# Substitutions in a minibinder against a Rhodococcus CSD domain-containing protein

The binder covered a largely aromatic patch on the β-strands of a cold-shock domain (CSD) protein from Rhodococcus, along with the neighbouring loops. All structures and outcomes were computed, with a prediction model rather than an assay deciding each comparison.

Target sequence: MTSGLRSRSQYEEPTREHGTVHWFNPEQGFGLITPDDGGADVFVHFSEIAGNGFGTLHDGEVVVYEIDRTDQPPQARNVHALGVPSRHTA

Starting binder, 87 residues: SEEERKKKQKKELKQAAEFFGSRLKKKKEPPFQKLARIMERMLEEDDYSLKYLIELRDILIKNKEKYKNDDKFMMLYDIVLGFVKKQ

Computed backbone of the complex, before any changes:
């Protein structure tokens, strides 16, 4: 079972989460985000990707998003890419 | 490689089936129940072949006009048709 403990079910307010794109298939328009705080990867559909990225993400991008816990498995909403972690040159 | 692409597609389809199968079976309408049941079979059999994708596509196409404003329906519609096209 992938339905672990849901510690945030007391109220339905969206919570801003940080994560990293595990993978995203731009041809099919979906992928998974790995949360920074741990836990199961979170589904993301291109329709929830905000900004000027043409509804796409890239593997390894850092994102901020809201998590929809109204059902299982959870879904990412209002996903914004913050960029790729690039500590090697900067 | 070609093997890497096939493994990637299988993983992607499995993730989609897990997500939508769980979500759509809560909906009472028969098309959502049929879609969820097909995806549950895909997961049980570990079979993501074209035959199941065609079954899903046919239900999605038949019901598109009725559910074109349902976000989960249209997400699944886009994903399934995209995979059928790539087969």
């Amino acid at each position: 079972m992938t339905s672990g403990l849901r510690s945030r079910s007391q109220y339905e307010e969206p919570t801003r989460e940080h994560g990293t794109v595990h993978w995203f298939n731009p041809e099919q328009g979906f992928g998974l985000i790995t949360p920074d705080d741990g836990g199961a990867d979170v589904f993301v559909h291109f329709s929830e990707i905000a900004g000027n990225g043409f509804g796409t993400l890239h593997d390894g991008e850092v994102v901020v998003y809201e998590i929809d816990r109204t059902d299982q498995p959870p879904q990412a909403r209002n996903v914004h890419a913050l960029g790729v972690p690039s500590r090697h040159t900067a | 490689s070609e093997e890497e692409r096939k493994k990637k597609q299988k993983k992607e389809l499995k993730q989609a089936a897990e997500f939508f199968g769980s979500r759509l079976k809560k909906k009472k309408e028969p098309p959502f129940q049929k879609l969820a049941r097909i995806m549950e079979r895909m997961l049980e059999e570990d079979d993501y072949s074209l035959k199941y994708l065609i079954e899903l596509r046919d239900i999605l196409i038949k019901n598109k006009e009725k559910y074109k404003n349902d976000d989960k329906f249209m997400m699944l519609y886009d994903i399934v048709l995209g995979f059928v096209k790539k087969q």

Helix 1 of the binder ran from target Trp23 across Phe30 and Phe43 to the loop around Pro73. Helix 4 lay against target Gln28, Phe30 and His45. Each step made substitutions in the working design, the best binder up to that point, and was judged against it.

Step 1. According to the model, changing phenylalanine 83 to leucine likely diminished binding greatly. In helix 4, Phe83 had rested on target Gln28 and Phe30, with a backbone hydrogen bond to Gln28. The variant could not be placed reliably, suggesting that a smaller, branched side chain was a poor replacement for the ring.

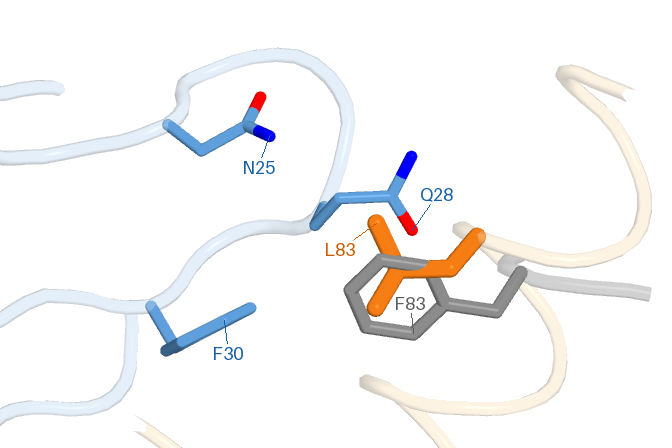
Phenylalanine 83 (gray) to leucine (orange), with target Asn25, Gln28 and Phe30 in blue. Here and below, any dashes link polar atoms that lie close in one sampled model; the discussion ignores those that don't recur across predictions.

Step 2. With glutamate 12 changed to valine, the binder was expected to bind far less avidly than the working design. Glu12, in helix 1, had lain against target Trp23 and Asn25 and hydrogen-bonded to the latter. No dependable complex emerged, perhaps because valine lacks both the reach and the polar tip.

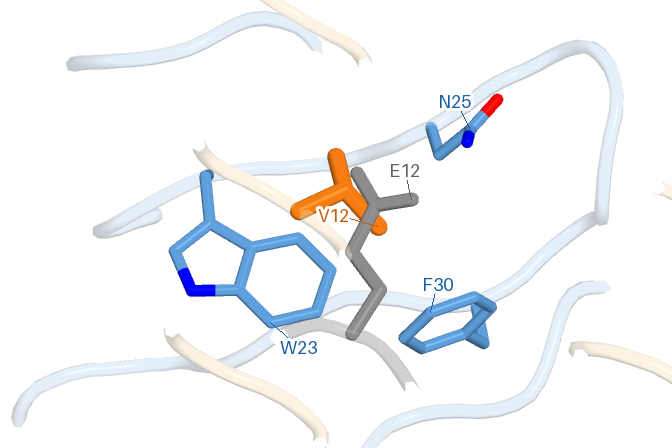
Glutamate 12 to valine, with target Trp23, Asn25 and Phe30.

Step 3. Modelling placed aspartate 78 to isoleucine far below the working design. Asp78, in helix 4, had only grazed target His45 and Phe46, yet the variant had no reliable binding position. Such slight contacts did not explain the loss.

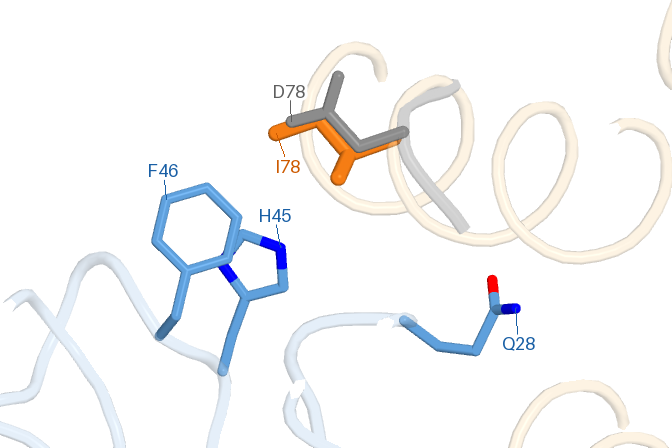
Aspartate 78 to isoleucine, overlaid on the earlier pose, with target Gln28, His45 and Phe46.

Step 4. The prediction for glutamate 12 to methionine was that it likely weakened binding sharply. The contacts with target Trp23 and Asn25 gave way to an uncertain arrangement. Methionine is long but fared like valine, which pointed to a need for the hydrogen-bonding carboxylate.

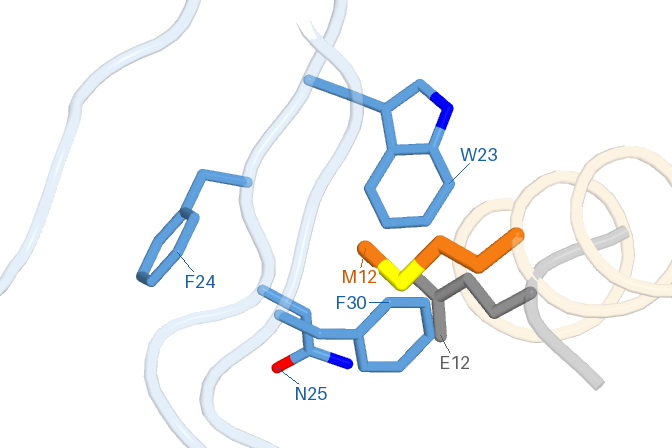
Glutamate 12 to methionine, with target Trp23, Phe24, Asn25 and Phe30.

Step 5. The binder carrying methionine 75 to histidine was predicted to bind much less avidly than the working design. Met75, in helix 4, had leaned on target His45, and the variant found no clear placement. A rigid, polar ring may have fitted there less well than a flexible, nonpolar chain.

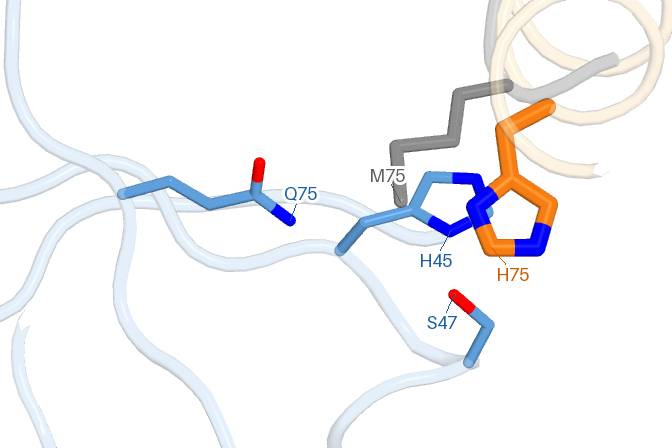
Methionine 75 to histidine, overlaid on the earlier pose, with target His45, Ser47 and Gln75.

Step 6. Arginine 23 to alanine, together with aspartate 78 to valine, ranked above the working design in the prediction, and both were carried forward. Arg23, in helix 1, had touched target Asp71 and hydrogen-bonded to the backbone of target Pro73, but sat near the like charge of target Arg77. Ala23 simply rested on that proline. Val78 brushed target Gln28 instead of His45 and Phe46, and binder Lys26 gained contact with target Gln72. Relief of repulsion was plausible, although this step could not separate the substitutions.

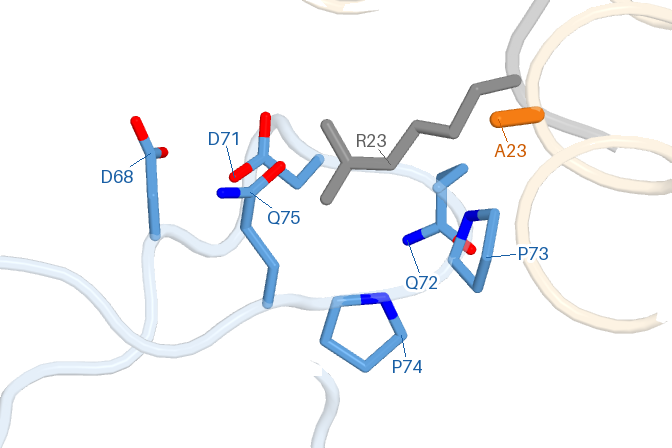
Arginine 23 to alanine, with target Asp71, Gln72, Pro73 and their neighbours.

Step 7. From what the model indicated, aspartate 71 to lysine with phenylalanine 83 to tyrosine likely diminished binding. Position 71, in helix 4, made no steady contact before or after, and Tyr83 kept the packing on target Gln28 and Phe30. Binder Lys72, however, lost its hydrogen bond to target Gln75, possibly disturbed by the new positive charge beside it.

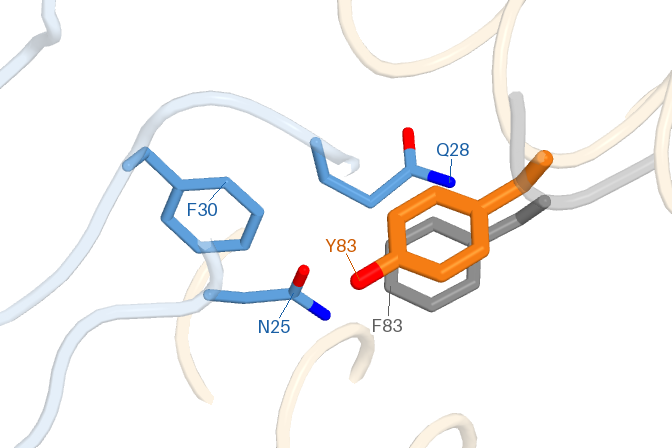
Phenylalanine 83 to tyrosine, with target Asn25, Gln28 and Phe30.

Step 8. Returning alanine 23 to arginine gave a binder expected to bind far less avidly than the working design. Ala23 had sat against target Pro73, whereas the variant could not be positioned with confidence. Since Val78 remained, the gain in step 6 appeared to depend on alanine, perhaps through reduced bulk or charge.

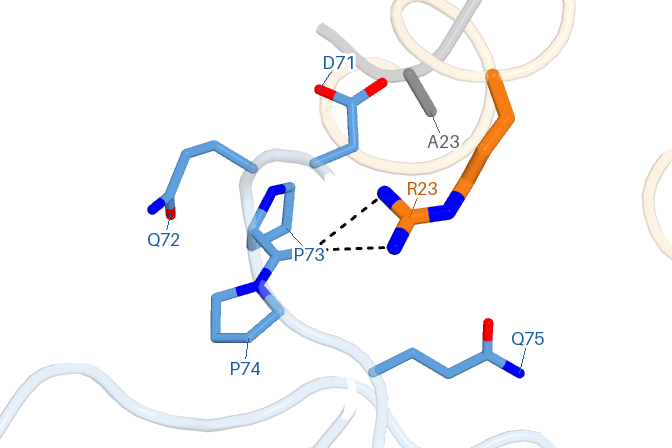
Alanine 23 to arginine, with the target loop from Asp71 to Gln75.

Step 9. The computed ranking put methionine 75 to serine with phenylalanine 83 to asparagine far below the working design. Met75 had covered target His45, and Phe83 target Gln28 and Phe30. No trustworthy complex resulted. The smaller, polar residues probably gave up nonpolar packing, though their shares of the loss were unknown.

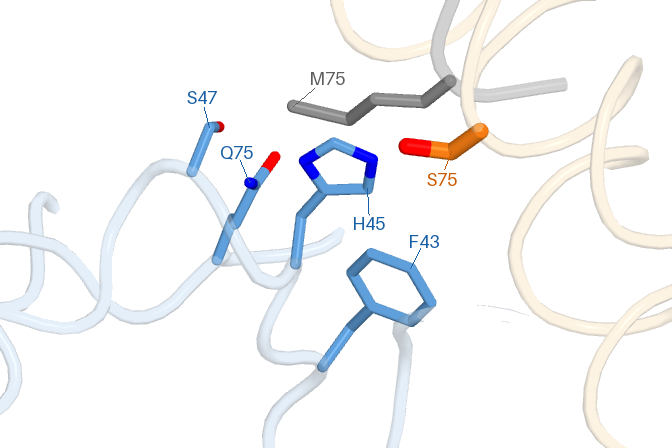
Methionine 75 to serine, with target Phe43, His45, Ser47 and Gln75.

Step 10. By the model's account, isoleucine 79 to arginine with phenylalanine 83 to aspartate likely reduced binding severely. Both original helix 4 residues had pressed on target Phe30, and the variant's position was unresolved. Burying charges against that ring would presumably be costly.

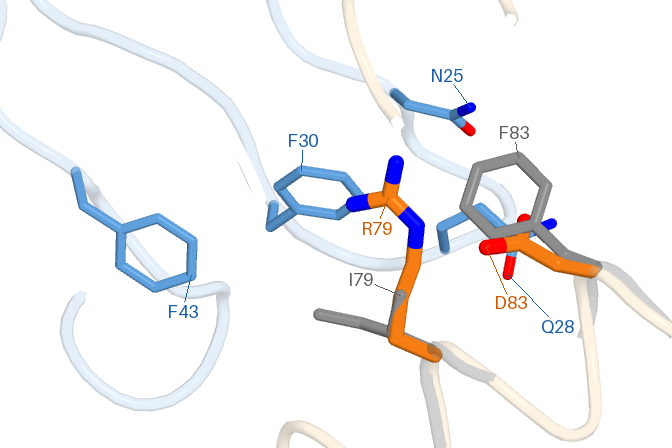
Isoleucine 79 to arginine and phenylalanine 83 to aspartate, overlaid on the earlier pose, with target Asn25, Gln28, Phe30 and Phe43.

Step 11. The binder with phenylalanine 19 to isoleucine and methionine 75 to histidine was predicted to bind far less avidly than the working design. Phe19, in helix 1, had nestled among target Phe43, Pro73 and Gln75, while Met75 met target His45. No reliable arrangement replaced these contacts. Histidine had already fared badly alone, so the isoleucine's effect remained unclear.

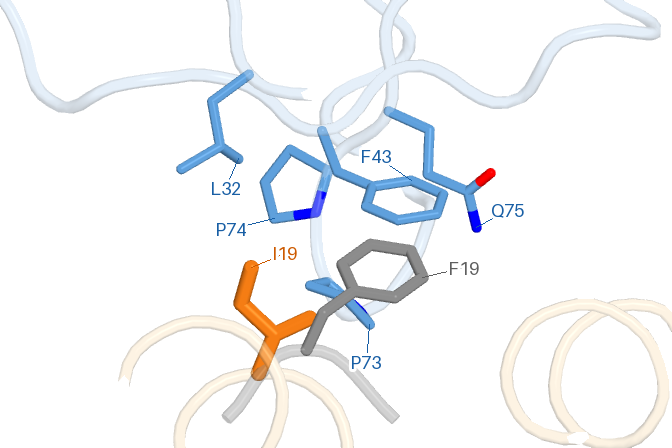
Phenylalanine 19 to isoleucine, with target Leu32, Phe43, Pro73, Pro74 and Gln75.

Step 12. Modelling placed glutamate 12 to arginine with phenylalanine 83 to tyrosine far below the working design. The complex was too uncertain to show whether position 83 still met target Gln28 and Phe30. Loss of the carboxylate beside target Trp23 and Asn25 was a plausible cause, given steps 2 and 4, but was not isolated here.

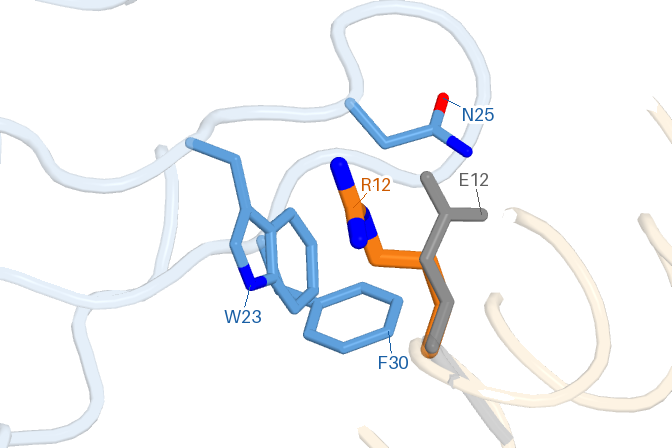
Glutamate 12 to arginine, overlaid on the earlier pose, with target Trp23, Asn25 and Phe30.

Step 13. According to the model, phenylalanine 19 to methionine likely diminished binding greatly. The variant had no well-defined placement. The site formed by target Phe43, Pro73 and Gln75 seemed to need more than hydrophobicity, perhaps the flat, rigid face of a ring.

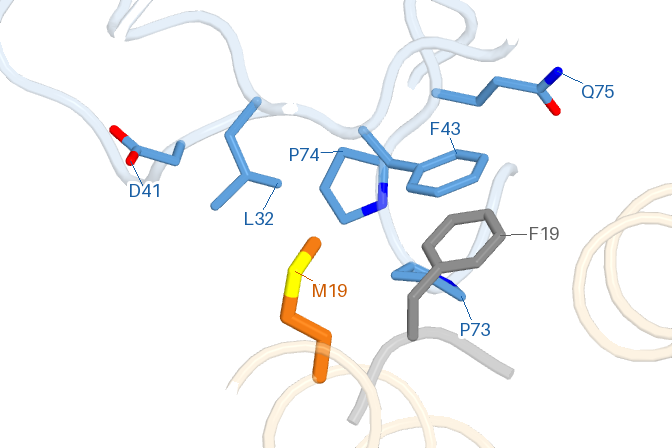
Phenylalanine 19 to methionine, with target Leu32, Phe43, Pro73, Gln75 and their neighbours.

Step 14. With phenylalanine 19 changed to tyrosine, the binder was expected to bind much less avidly than the working design. Tyr19 still touched target Phe43, Pro73 and Gln75, but binder Lys72 lost its hydrogen bond to that glutamine, which binder Met75 now contacted. The added hydroxyl may have unsettled a closely fitted site.

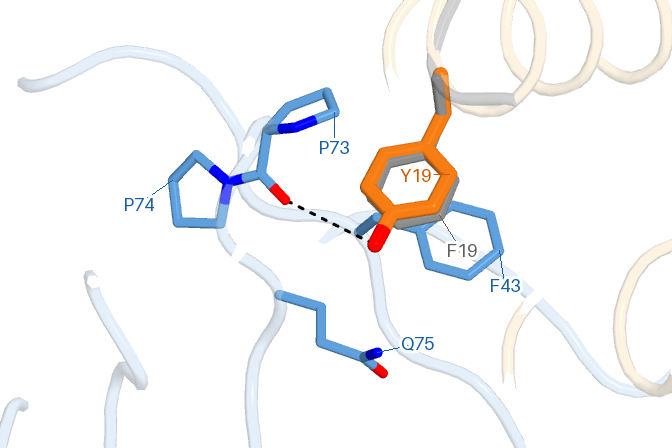
Phenylalanine 19 to tyrosine, with target Phe43, Pro73, Pro74 and Gln75.

Step 15. The prediction ranked valine 78 to aspartate above the working design, and the substitution was kept. A glancing contact with target Gln28 shifted back to His45 and Phe46, too small a change to explain the gain. The working design now differed from the start only at Ala23, isolating it as the beneficial part of step 6.

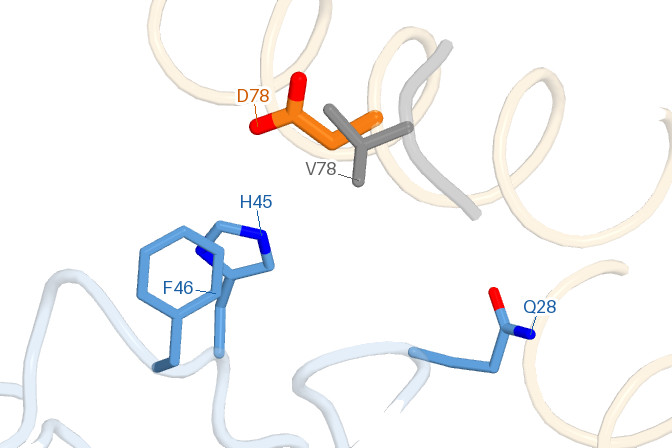
Valine 78 to aspartate, with target Gln28, His45 and Phe46.

Step 16. The model indicated that phenylalanine 83 to isoleucine likely weakened binding sharply. Ile83 still touched target Gln28 but lost the backbone hydrogen bond and the packing on target Phe30, which binder Glu12 now contacted. As with leucine, an aliphatic side chain apparently could not replace the contact between rings.

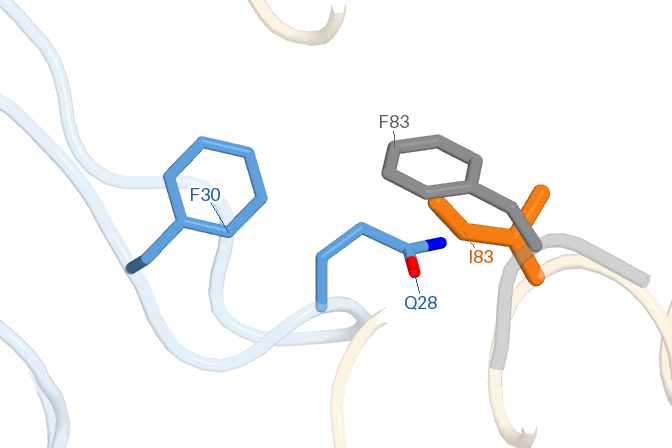
Phenylalanine 83 to isoleucine, with target Gln28 and Phe30.

Step 17. The binder with phenylalanine 83 to tyrosine was predicted to bind more avidly than the working design, and replaced it. Tyr83 retained the packing on target Gln28 and Phe30 without the backbone hydrogen bond, so no new contact at this position explained the gain. The result cast suspicion on the accompanying substitutions in steps 7 and 12, although those variants also carried Val78.

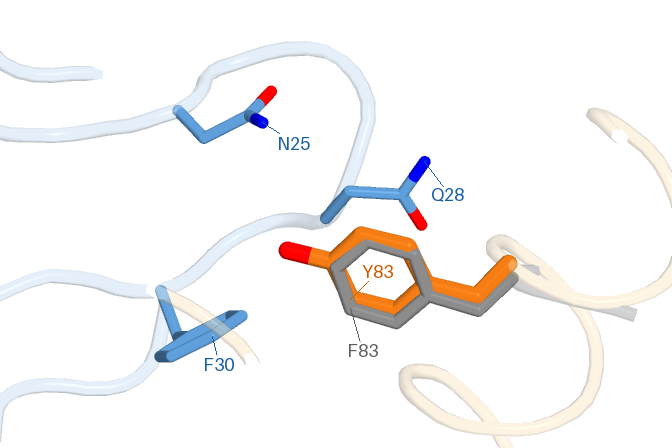
Phenylalanine 83 to tyrosine, with target Asn25, Gln28 and Phe30.

Step 18. Modelling put phenylalanine 19 to methionine with serine 22 to valine far below the working design. Met19 kept target Phe43 but exchanged Pro73 and Gln75 for Leu32 and Val42, and position 22 lost its contact with target Pro73. Along the same helix, Gln15 gained a hydrogen bond to target Trp23, Phe20 reached target Pro73, Ala23 met target Gln72, and Ala16 left target Phe30. Helix 1 appeared to have shifted. Methionine had been damaging alone, leaving valine's role uncertain.

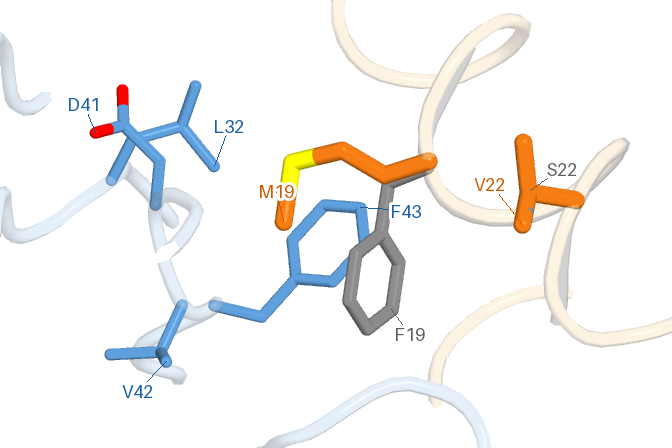
Phenylalanine 19 to methionine and serine 22 to valine, with the earlier binder overlaid on the new pose beside target Leu32, Asp41, Val42 and Phe43.

Step 19. By the model's account, alanine 23 to tyrosine likely diminished binding greatly. Tyr23 lay against target Pro73 as alanine had, but binder Lys72 lost its hydrogen bond to target Gln75. Because neutral tyrosine and charged arginine both fared poorly, bulk was a simpler shared explanation than repulsion.

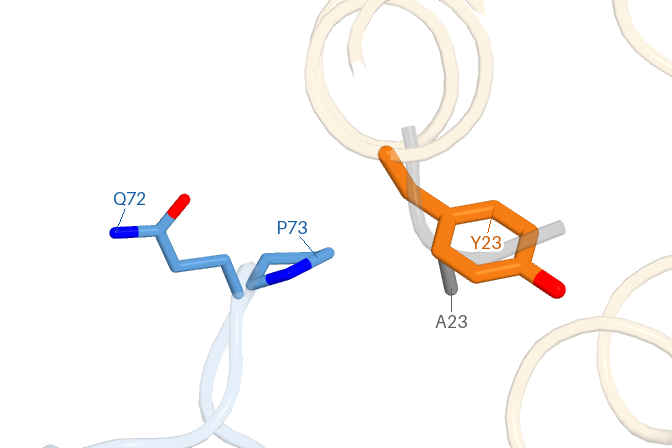
Alanine 23 to tyrosine, with target Gln72 and Pro73.

The best design overall came from step 17 and carried two net substitutions, arginine 23 to alanine and phenylalanine 83 to tyrosine. It ranked far above the start, with a confidently predicted interface.

Final binder: SEEERKKKQKKELKQAAEFFGSALKKKKEPPFQKLARIMERMLEEDDYSLKYLIELRDILIKNKEKYKNDDKFMMLYDIVLGYVKKQ

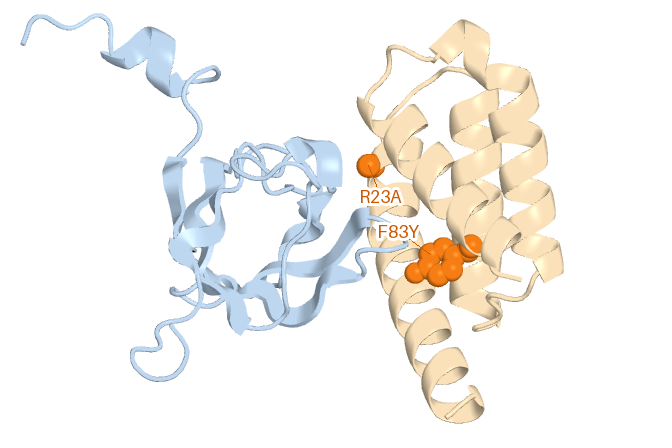
The final complex, with the target pale blue, the binder pale orange and the substituted side chains, Ala23 and Tyr83, as orange spheres.

The predictions favored a binder that met this target's aromatic face with rings of its own. Position 19 needed phenylalanine against target Phe43, Pro73 and Gln75, where even tyrosine fared badly. Position 83 needed an aromatic ring against target Gln28 and Phe30, preferably tyrosine. Around these, the model preferred glutamate at 12 for hydrogen bonding to target Asn25, methionine at 75 against target His45, a small alanine at 23 beside target Pro73 and, for unclear reasons, aspartate at 78.

Binder Ala16, Phe20 and Ile79 completed the nonpolar cover of target Phe30 and Phe43, and binder Asp71 formed a salt bridge with target Arg77 in the final complex, but none of these was varied alone. The predictions argued against aliphatic residues at 19 or 83, nonpolar ones at 12 or 78, and bulk at 23. They also favored preserving the hydrogen bond from binder Lys72 to target Gln75, whose loss repeatedly accompanied weaker predicted binding.